Scientist: The target is a dTTP/UTP pyrophosphatase from Bacillota: MKIILASNSPRRKELLQQVGIDFEVQAANVEEVTDKTKPDEVVVDLSLLKAKAIADKNPGRVVLAADTVVAYDGKILGKPKDEKDAFLMLSRLSGNTHQVYTGVAIVDETGNINTFAECTEVVMYENSPELIKKYIATGEPMDKAGAYGIQGKGAVLVKEIKGDYNNVVGLPLAKVYRSL

The starting binder is a nanobody, numbered sequentially along its chain: QVQLQESGGGLVQAGGSLRLSCAASGRTISDFNMGWFRKAPGKEREFVAAILSRSGSTYYADSVKGRFAFSRDNAKNTVYLQMNSLKPEDTAVYYCVARGGKLISIRSEGQYDYWGQGTQVTVSS

Co-folded model of the target and the binder:
Amino acid sequence: MKIILASNSPRRKELLQQVGIDFEVQAANVEEVTDKTKPDEVVVDLSLLKAKAIADKNPGRVVLAADTVVAYDGKILGKPKDEKDAFLMLSRLSGNTHQVYTGVAIVDETGNINTFAECTEVVMYENSPELIKKYIATGEPMDKAGAYGIQGKGAVLVKEIKGDYNNVVGLPLAKVYRSL
Amino acid sequence: QVQLQESGGGLVQAGGSLRLSCAASGRTISDFNMGWFRKAPGKEREFVAAILSRSGSTYYADSVKGRFAFSRDNAKNTVYLQMNSLKPEDTAVYYCVARGGKLISIRSEGQYDYWGQGTQVTVSS
Repeated sequence: MKIILASNSPRRKELLQQVGIDFEVQAANVEEVTDKTKPDEVVVDLSLLKAKAIADKNPGRVVLAADTVVAYDGKILGKPKDEKDAFLMLSRLSGNTHQVYTGVAIVDETGNINTFAECTEVVMYENSPELIKKYIATGEPMDKAGAYGIQGKGAVLVKEIKGDYNNVVGLPLAKVYRSL
Repeated sequence: QVQLQESGGGLVQAGGSLRLSCAASGRTISDFNMGWFRKAPGKEREFVAAILSRSGSTYYADSVKGRFAFSRDNAKNTVYLQMNSLKPEDTAVYYCVARGGKLISIRSEGQYDYWGQGTQVTVSS
């Protein structure tokens, strides 16, 4: 039986397809809001909110939801609102280590809930203002938390990671696979 | 591309009330999640209240719950913070804030795109 992916993320779809997980998409139409402030708690809470909304409409089905944030200096970074904001975000991350958290919520066939958060540390090169502006000009930053994508053209900004690469892309794929 | 203008701050005696207003221009407030943050001398900026665009649900910091009420008037493109039973620890600069897209963490100041210049509230003992 197909699982339900409660996400419209192209990256999450691609990751599930990569390992042969059969799924259909039903994005939750909920206000994705939490009163949590710690990144791991935020992503778990939002993932659970989405998973429950879909599971309530689909009894007996396995539902997978996820949520990803970029965190630096105790602050969760969102998508940049404009190119100036993207520049400020990337300048702060330049030469520093930040964290990517992805929360996962899985509701099984019986309604039992499994949640977890995965944290990956990302170390960026010292990226010159010129390189940052060049990257922003591609348009790639504007729909991404922290103003970059490791899978795309933003790969050149990243020096190393400590943890799960796919977690940075949008889903801790191996752990998700083992939890289904 | 929304400008936020706070008003209604001032000096008030402990136990008193004050109503802050935040008028928006450039864009309609009905499309925004709105909030209030405050900064007291020597303290980090902290969350006070939020009102969600879709549901109209309100959220409050524990320190102000039951004393403050957040409301929205779409016709005037203005939000209000009614502050009752004021205490000296409520003394701060109060900032009206807005988020034009999805708001993930209501208490995190980095989630809000637009900030007013702030209005001073001083509560004397």

How does it sit?

Colleague: All structures and outcomes here are computed, not measured, and binding changes express how a model rates each variant's predicted interface. The binder's CDR3 follows a target loop, with Ile104 and Ile106 forming backbone-to-backbone hydrogen bonds to Thr34. Further along, binder Glu109 makes a salt bridge with target Lys75, and Gln111 bonds to the backbone of target Ile76. CDR2 gathers around the target's Asn29, Glu31 and Val33.

Scientist: What does Ile106 to Val do? That isoleucine also lies against the target's Asp35.

Colleague: The mutant ranks far better and becomes the baseline. Valine keeps both the Thr34 bond and the Asp35 contact, while binder Lys102 stops packing against target Glu32. A shorter branched side chain may fit more easily, but the contacts don't explain so large a gain.

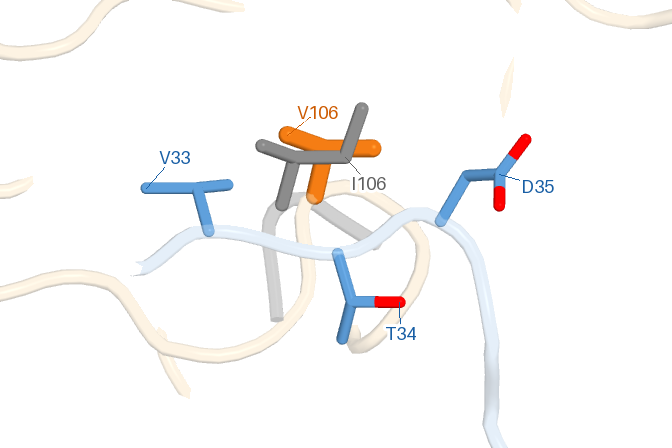
Ile106 to Val beside target Val33, Thr34 and Asp35, with the old side chain gray, the new one orange and target residues blue. These views use one predicted model apiece and draw its polar contacts as dashes; the text counts only contacts that most of the models share.

Scientist: And Ser55 to Thr, in CDR2? The serine hydrogen-bonds to target Glu31, including through backbone.

Colleague: That is computed to be unfavorable, so serine stays. Threonine still bonds to Glu31, but the backbone interaction disappears. Its extra methyl group may disturb a close fit.

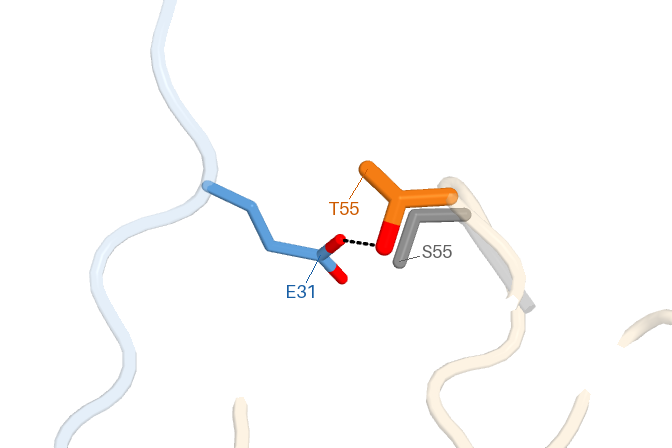
Ser55 to Thr, with target Glu31.

Scientist: Binder Arg107 rests against the target's Asp35 and Thr37 and bonds to the Asp35 backbone. What about Arg107 to Lys?

Colleague: The modelled interaction gets stronger, and lysine joins the baseline. It retains only the packing against Asp35, while binder Tyr59 gains contact with target Val33. Perhaps the slimmer side chain lets the binder settle differently while keeping a positive charge near the aspartate.

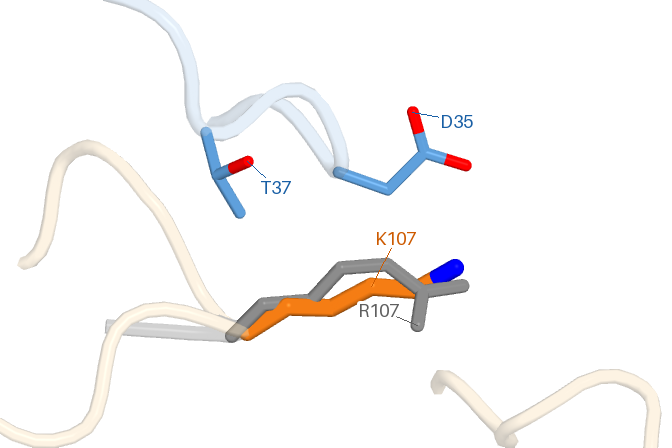
Arg107 to Lys, with target Asp35 and Thr37.

Scientist: Binder Ile104's steady contact is its backbone bond to target Thr34. How does Ile104 to Phe fare?

Colleague: It ranks far worse and is dropped. The backbone bond survives, and the ring reaches the target's Val42, Leu46, Val69 and Ile76. Hydrophobic partners ought to suit phenylalanine, so I suspect its bulk strains the loop. More contact need not mean a better interface.

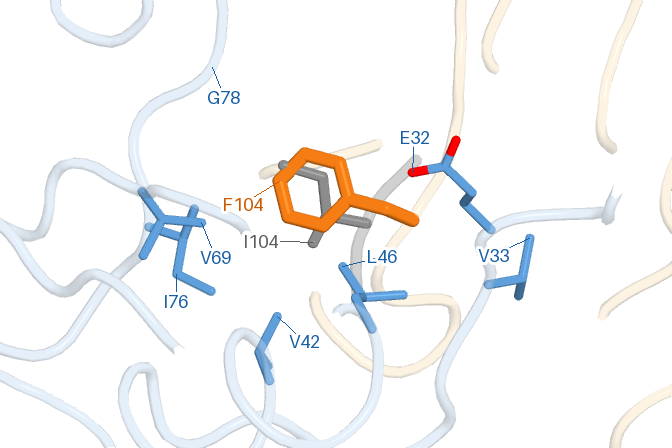
Ile104 to Phe, with target residues including Val42, Leu46, Val69 and Ile76.

Scientist: What happens with Glu109 to Pro? In the current baseline, that glutamate no longer has a steady partner on the target.

Colleague: The ranking is about the same, and the baseline keeps glutamate. Proline finds no lasting contact either, which suggests this position now contributes little.

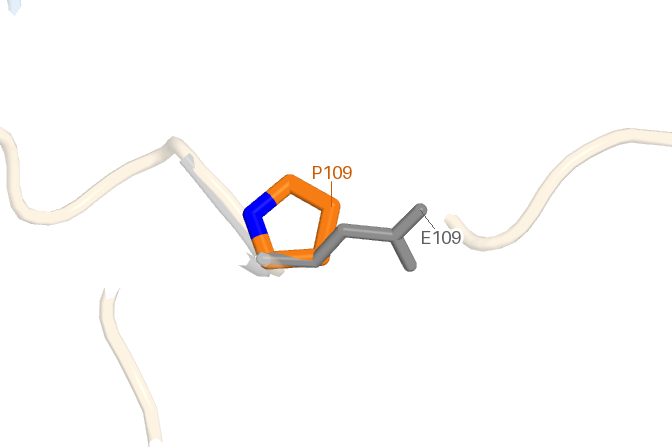
Glu109 to Pro, with no target residue near enough to draw.

Scientist: Suppose Gly101 to Leu comes with Ile104 to Val. The glycine only grazes target Lys81, and the isoleucine has its Thr34 bond.

Colleague: The pair is expected to reduce affinity sharply, so neither is kept. Val104 preserves the backbone bond, and Leu101 makes no stable contact. Binder Arg54 and Tyr59 gain contacts with target Glu31 and Asp35, respectively, but the baseline's salt bridge from binder Asp113 to Lys81 is lost. Leucine might restrict a flexible turn, or valine might fill too little space; the two can't be separated.

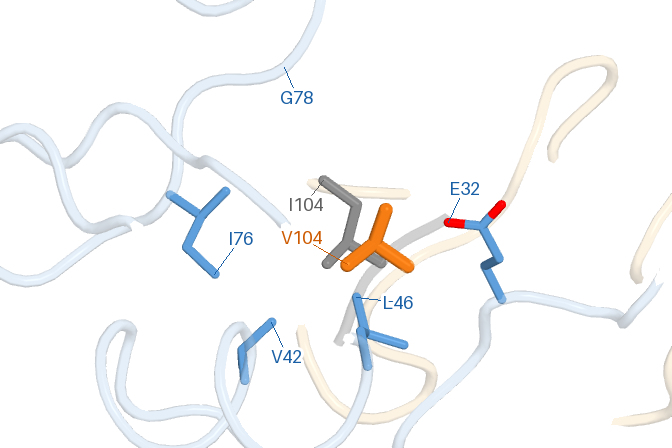
Ile104 to Val, with target residues including Val42, Leu46 and Ile76.

Scientist: And Leu52 to Tyr together with Ile104 to Tyr? The leucine sits against target Glu31 and Val33, while the isoleucine bonds to Thr34.

Colleague: This mutant ranks far worse, leaving the baseline unchanged. The model can't place the binder with confidence, so there are no reliable contacts to interpret. Crowding would be consistent with the Phe104 result, but either tyrosine could be responsible.

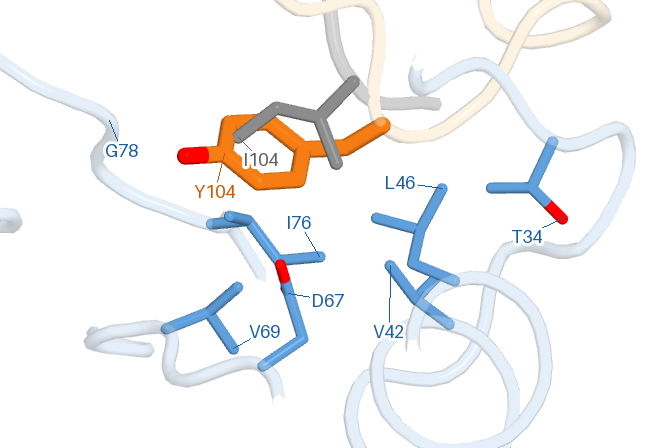
Ile104 to Tyr, with target residues including Thr34, Val42, Leu46 and Ile76.

Scientist: Binder Ser105 hydrogen-bonds to the backbone of target Lys36. What comes of Ser105 to Trp?

Colleague: The modelled interaction gets much weaker, and serine remains. Tryptophan trades that bond for packing against the target's Val69, Ile76, Leu77 and Gly78. Binder Ile104 and Lys107 pick up contacts, but Arg54 loses its bond to target Asn29, and Gln111 its bond to Ile76. The large ring probably shifts the loop at the expense of polar anchors.

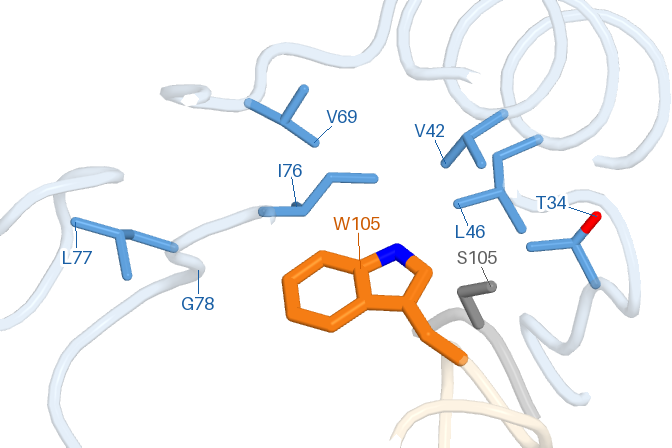
Ser105 to Trp, with target residues including Val69, Ile76, Leu77 and Gly78.

Scientist: What about Gly110 to Thr, where the glycine just brushes target Lys75?

Colleague: It is computed to be roughly neutral and isn't carried forward. Threonine leans against Lys75, while binder Arg54 lets go of target Asn29. There seems to be room for a modest side chain, without much benefit.

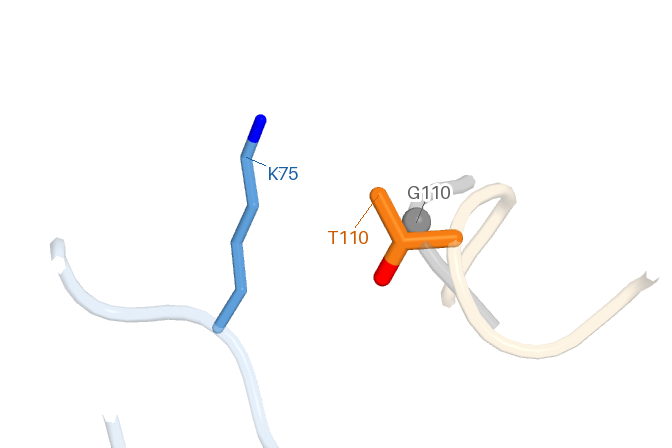
Gly110 to Thr, with target Lys75.

Scientist: And Gly110 to Arg, from that same glycine beside Lys75?

Colleague: That ranks worse, so glycine stays. Arginine ends up near the target's Arg92, and the two positive charges plausibly repel. The binder gains contacts with target Glu31 and Thr37 but loses those with Asn29 and Ile76, along with Tyr59's packing on Val33.

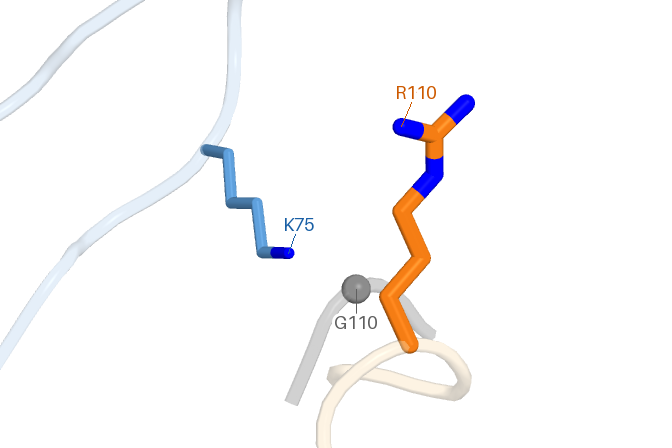
Gly110 to Arg, with target Lys75.

Scientist: Binder Leu103 makes only glancing contact with target Glu32 and Val33. How does Leu103 to Asp do?

Colleague: It is computed to be strongly unfavorable and is discarded. Aspartate presses against Glu32 and lies near target Asp67, so repulsion between acids is a likely cause. New contacts appear, including a backbone bond from binder Ile104 to Glu32, but Gln111 loses target Ile76 and Asp113 loses its salt bridge to Lys81.

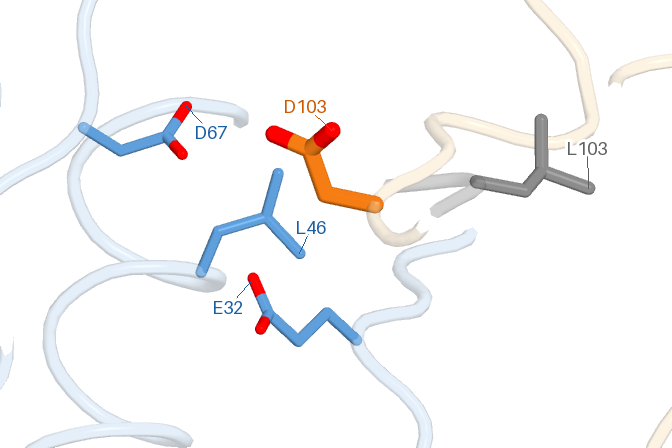
Leu103 to Asp, with target Glu32, Leu46 and Asp67, and the old binder overlaid on the new pose.

Scientist: What does Ser55 to His do, given the serine's hydrogen bond to target Glu31?

Colleague: It is expected to reduce affinity, and the baseline stands. Histidine hardly reaches Glu31, and the bond is gone. Together with the threonine result, this suggests that serine's small hydroxyl-bearing side chain fits best.

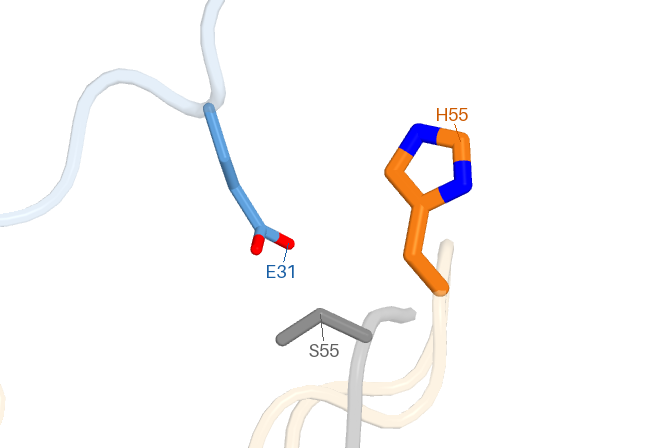
Ser55 to His, with target Glu31.

Scientist: Take Asn33 to Asp with Arg99 to Ile. The binder's Asn33, in CDR1, has no steady target contact, and its Arg99 sits near target Lys81.

Colleague: The mutant ranks better, and both substitutions enter the baseline. Neither new residue holds a contact with the target, and binder Arg54 loses its Asn29 bond. Removing a positive charge near Lys81 may relieve repulsion, and aspartate makes the binder more negative still, but neither can be credited alone.

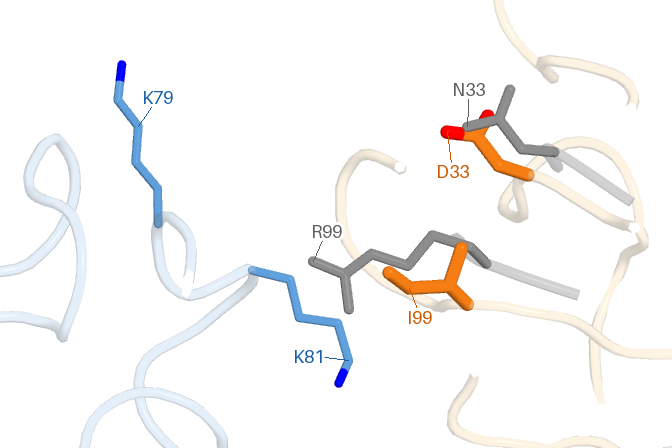
Arg99 to Ile and Asn33 to Asp, with target Lys79 and Lys81.

Scientist: How about Gly101 to Glu with Leu103 to Val? The glycine skims target Lys81, and the leucine skims Glu32 and Val33.

Colleague: Here the modelled interaction weakens greatly, and both are dropped. Glutamate lies against Lys81 but also approaches the like-charged target Asp85, while valine touches as lightly as leucine did. Both mutants that replace Gly101 fare badly, hinting that glycine's small size or flexibility matters, though each carries another substitution.

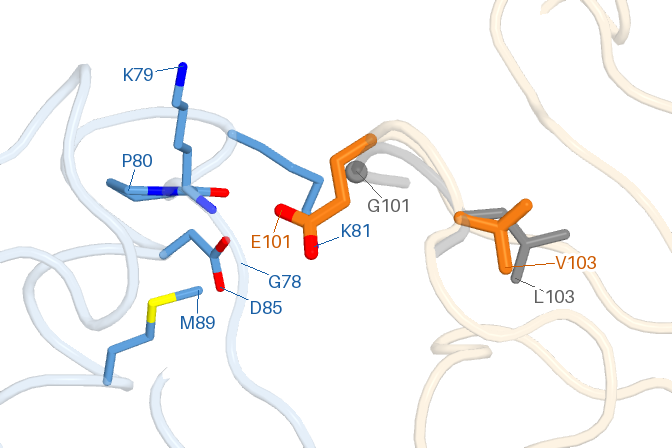
Gly101 to Glu and Leu103 to Val, with target residues including Lys81 and Asp85.

Scientist: And Ser57 to Asn? In this baseline, the serine hydrogen-bonds to target Glu31.

Colleague: The ranking is essentially unchanged, so serine is retained. Asparagine keeps the bond and adds packing against Glu31. Apparently either small polar residue can serve.

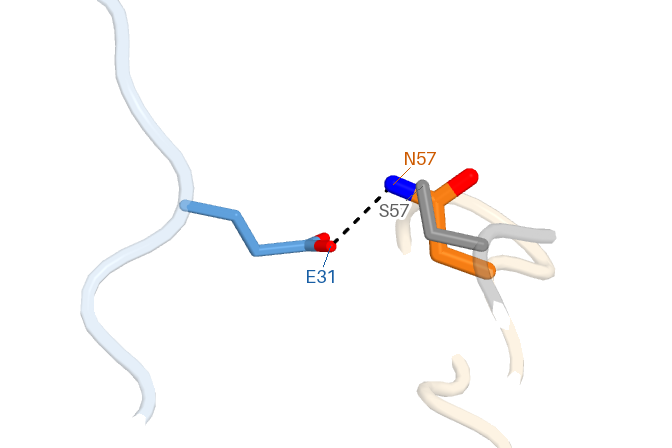
Ser57 to Asn, with target Glu31.

Scientist: Which design is best overall?

Colleague: The one carrying Ile106 to Val, Arg107 to Lys, Asn33 to Asp and Arg99 to Ile. It ranks far better than the start and has a confidently predicted interface: QVQLQESGGGLVQAGGSLRLSCAASGRTISDFDMGWFRKAPGKEREFVAAILSRSGSTYYADSVKGRFAFSRDNAKNTVYLQMNSLKPEDTAVYYCVAIGGKLISVKSEGQYDYWGQGTQVTVSS

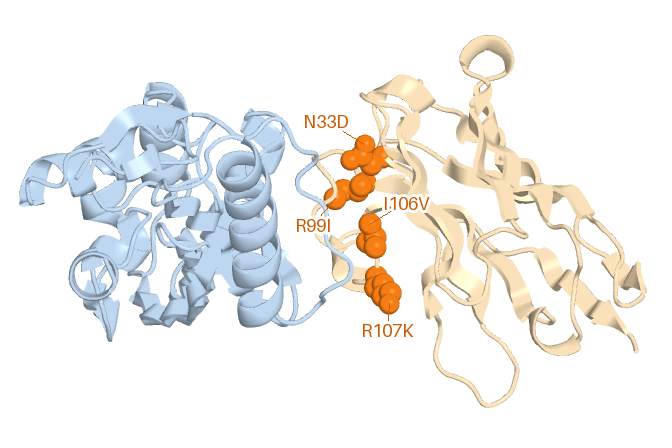
The final complex, with the target pale blue, the binder pale orange and side chains that differ from the start as orange spheres.

Scientist: So what does this target want from a binder?

Colleague: The predictions favor a CDR3 that pairs with target Thr34 through the backbones of Ile104 and Val106. They favor a small Ser105 bonding to the Lys36 backbone, Lys107 against Asp35, and Gln111 bonding to the Ile76 backbone. In CDR2, Ser55, a small polar residue at 57 and Tyr59 hydrogen-bond to target Glu31, while Leu52 and Tyr59 cover Val33.

They disfavor bulky rings at binder positions 104 and 105, anything tried in place of Ser55, an acid at 103 and arginine at 110. Less certainly, they favor keeping Gly101 and avoiding positive charge at 99, near the target's Lys81.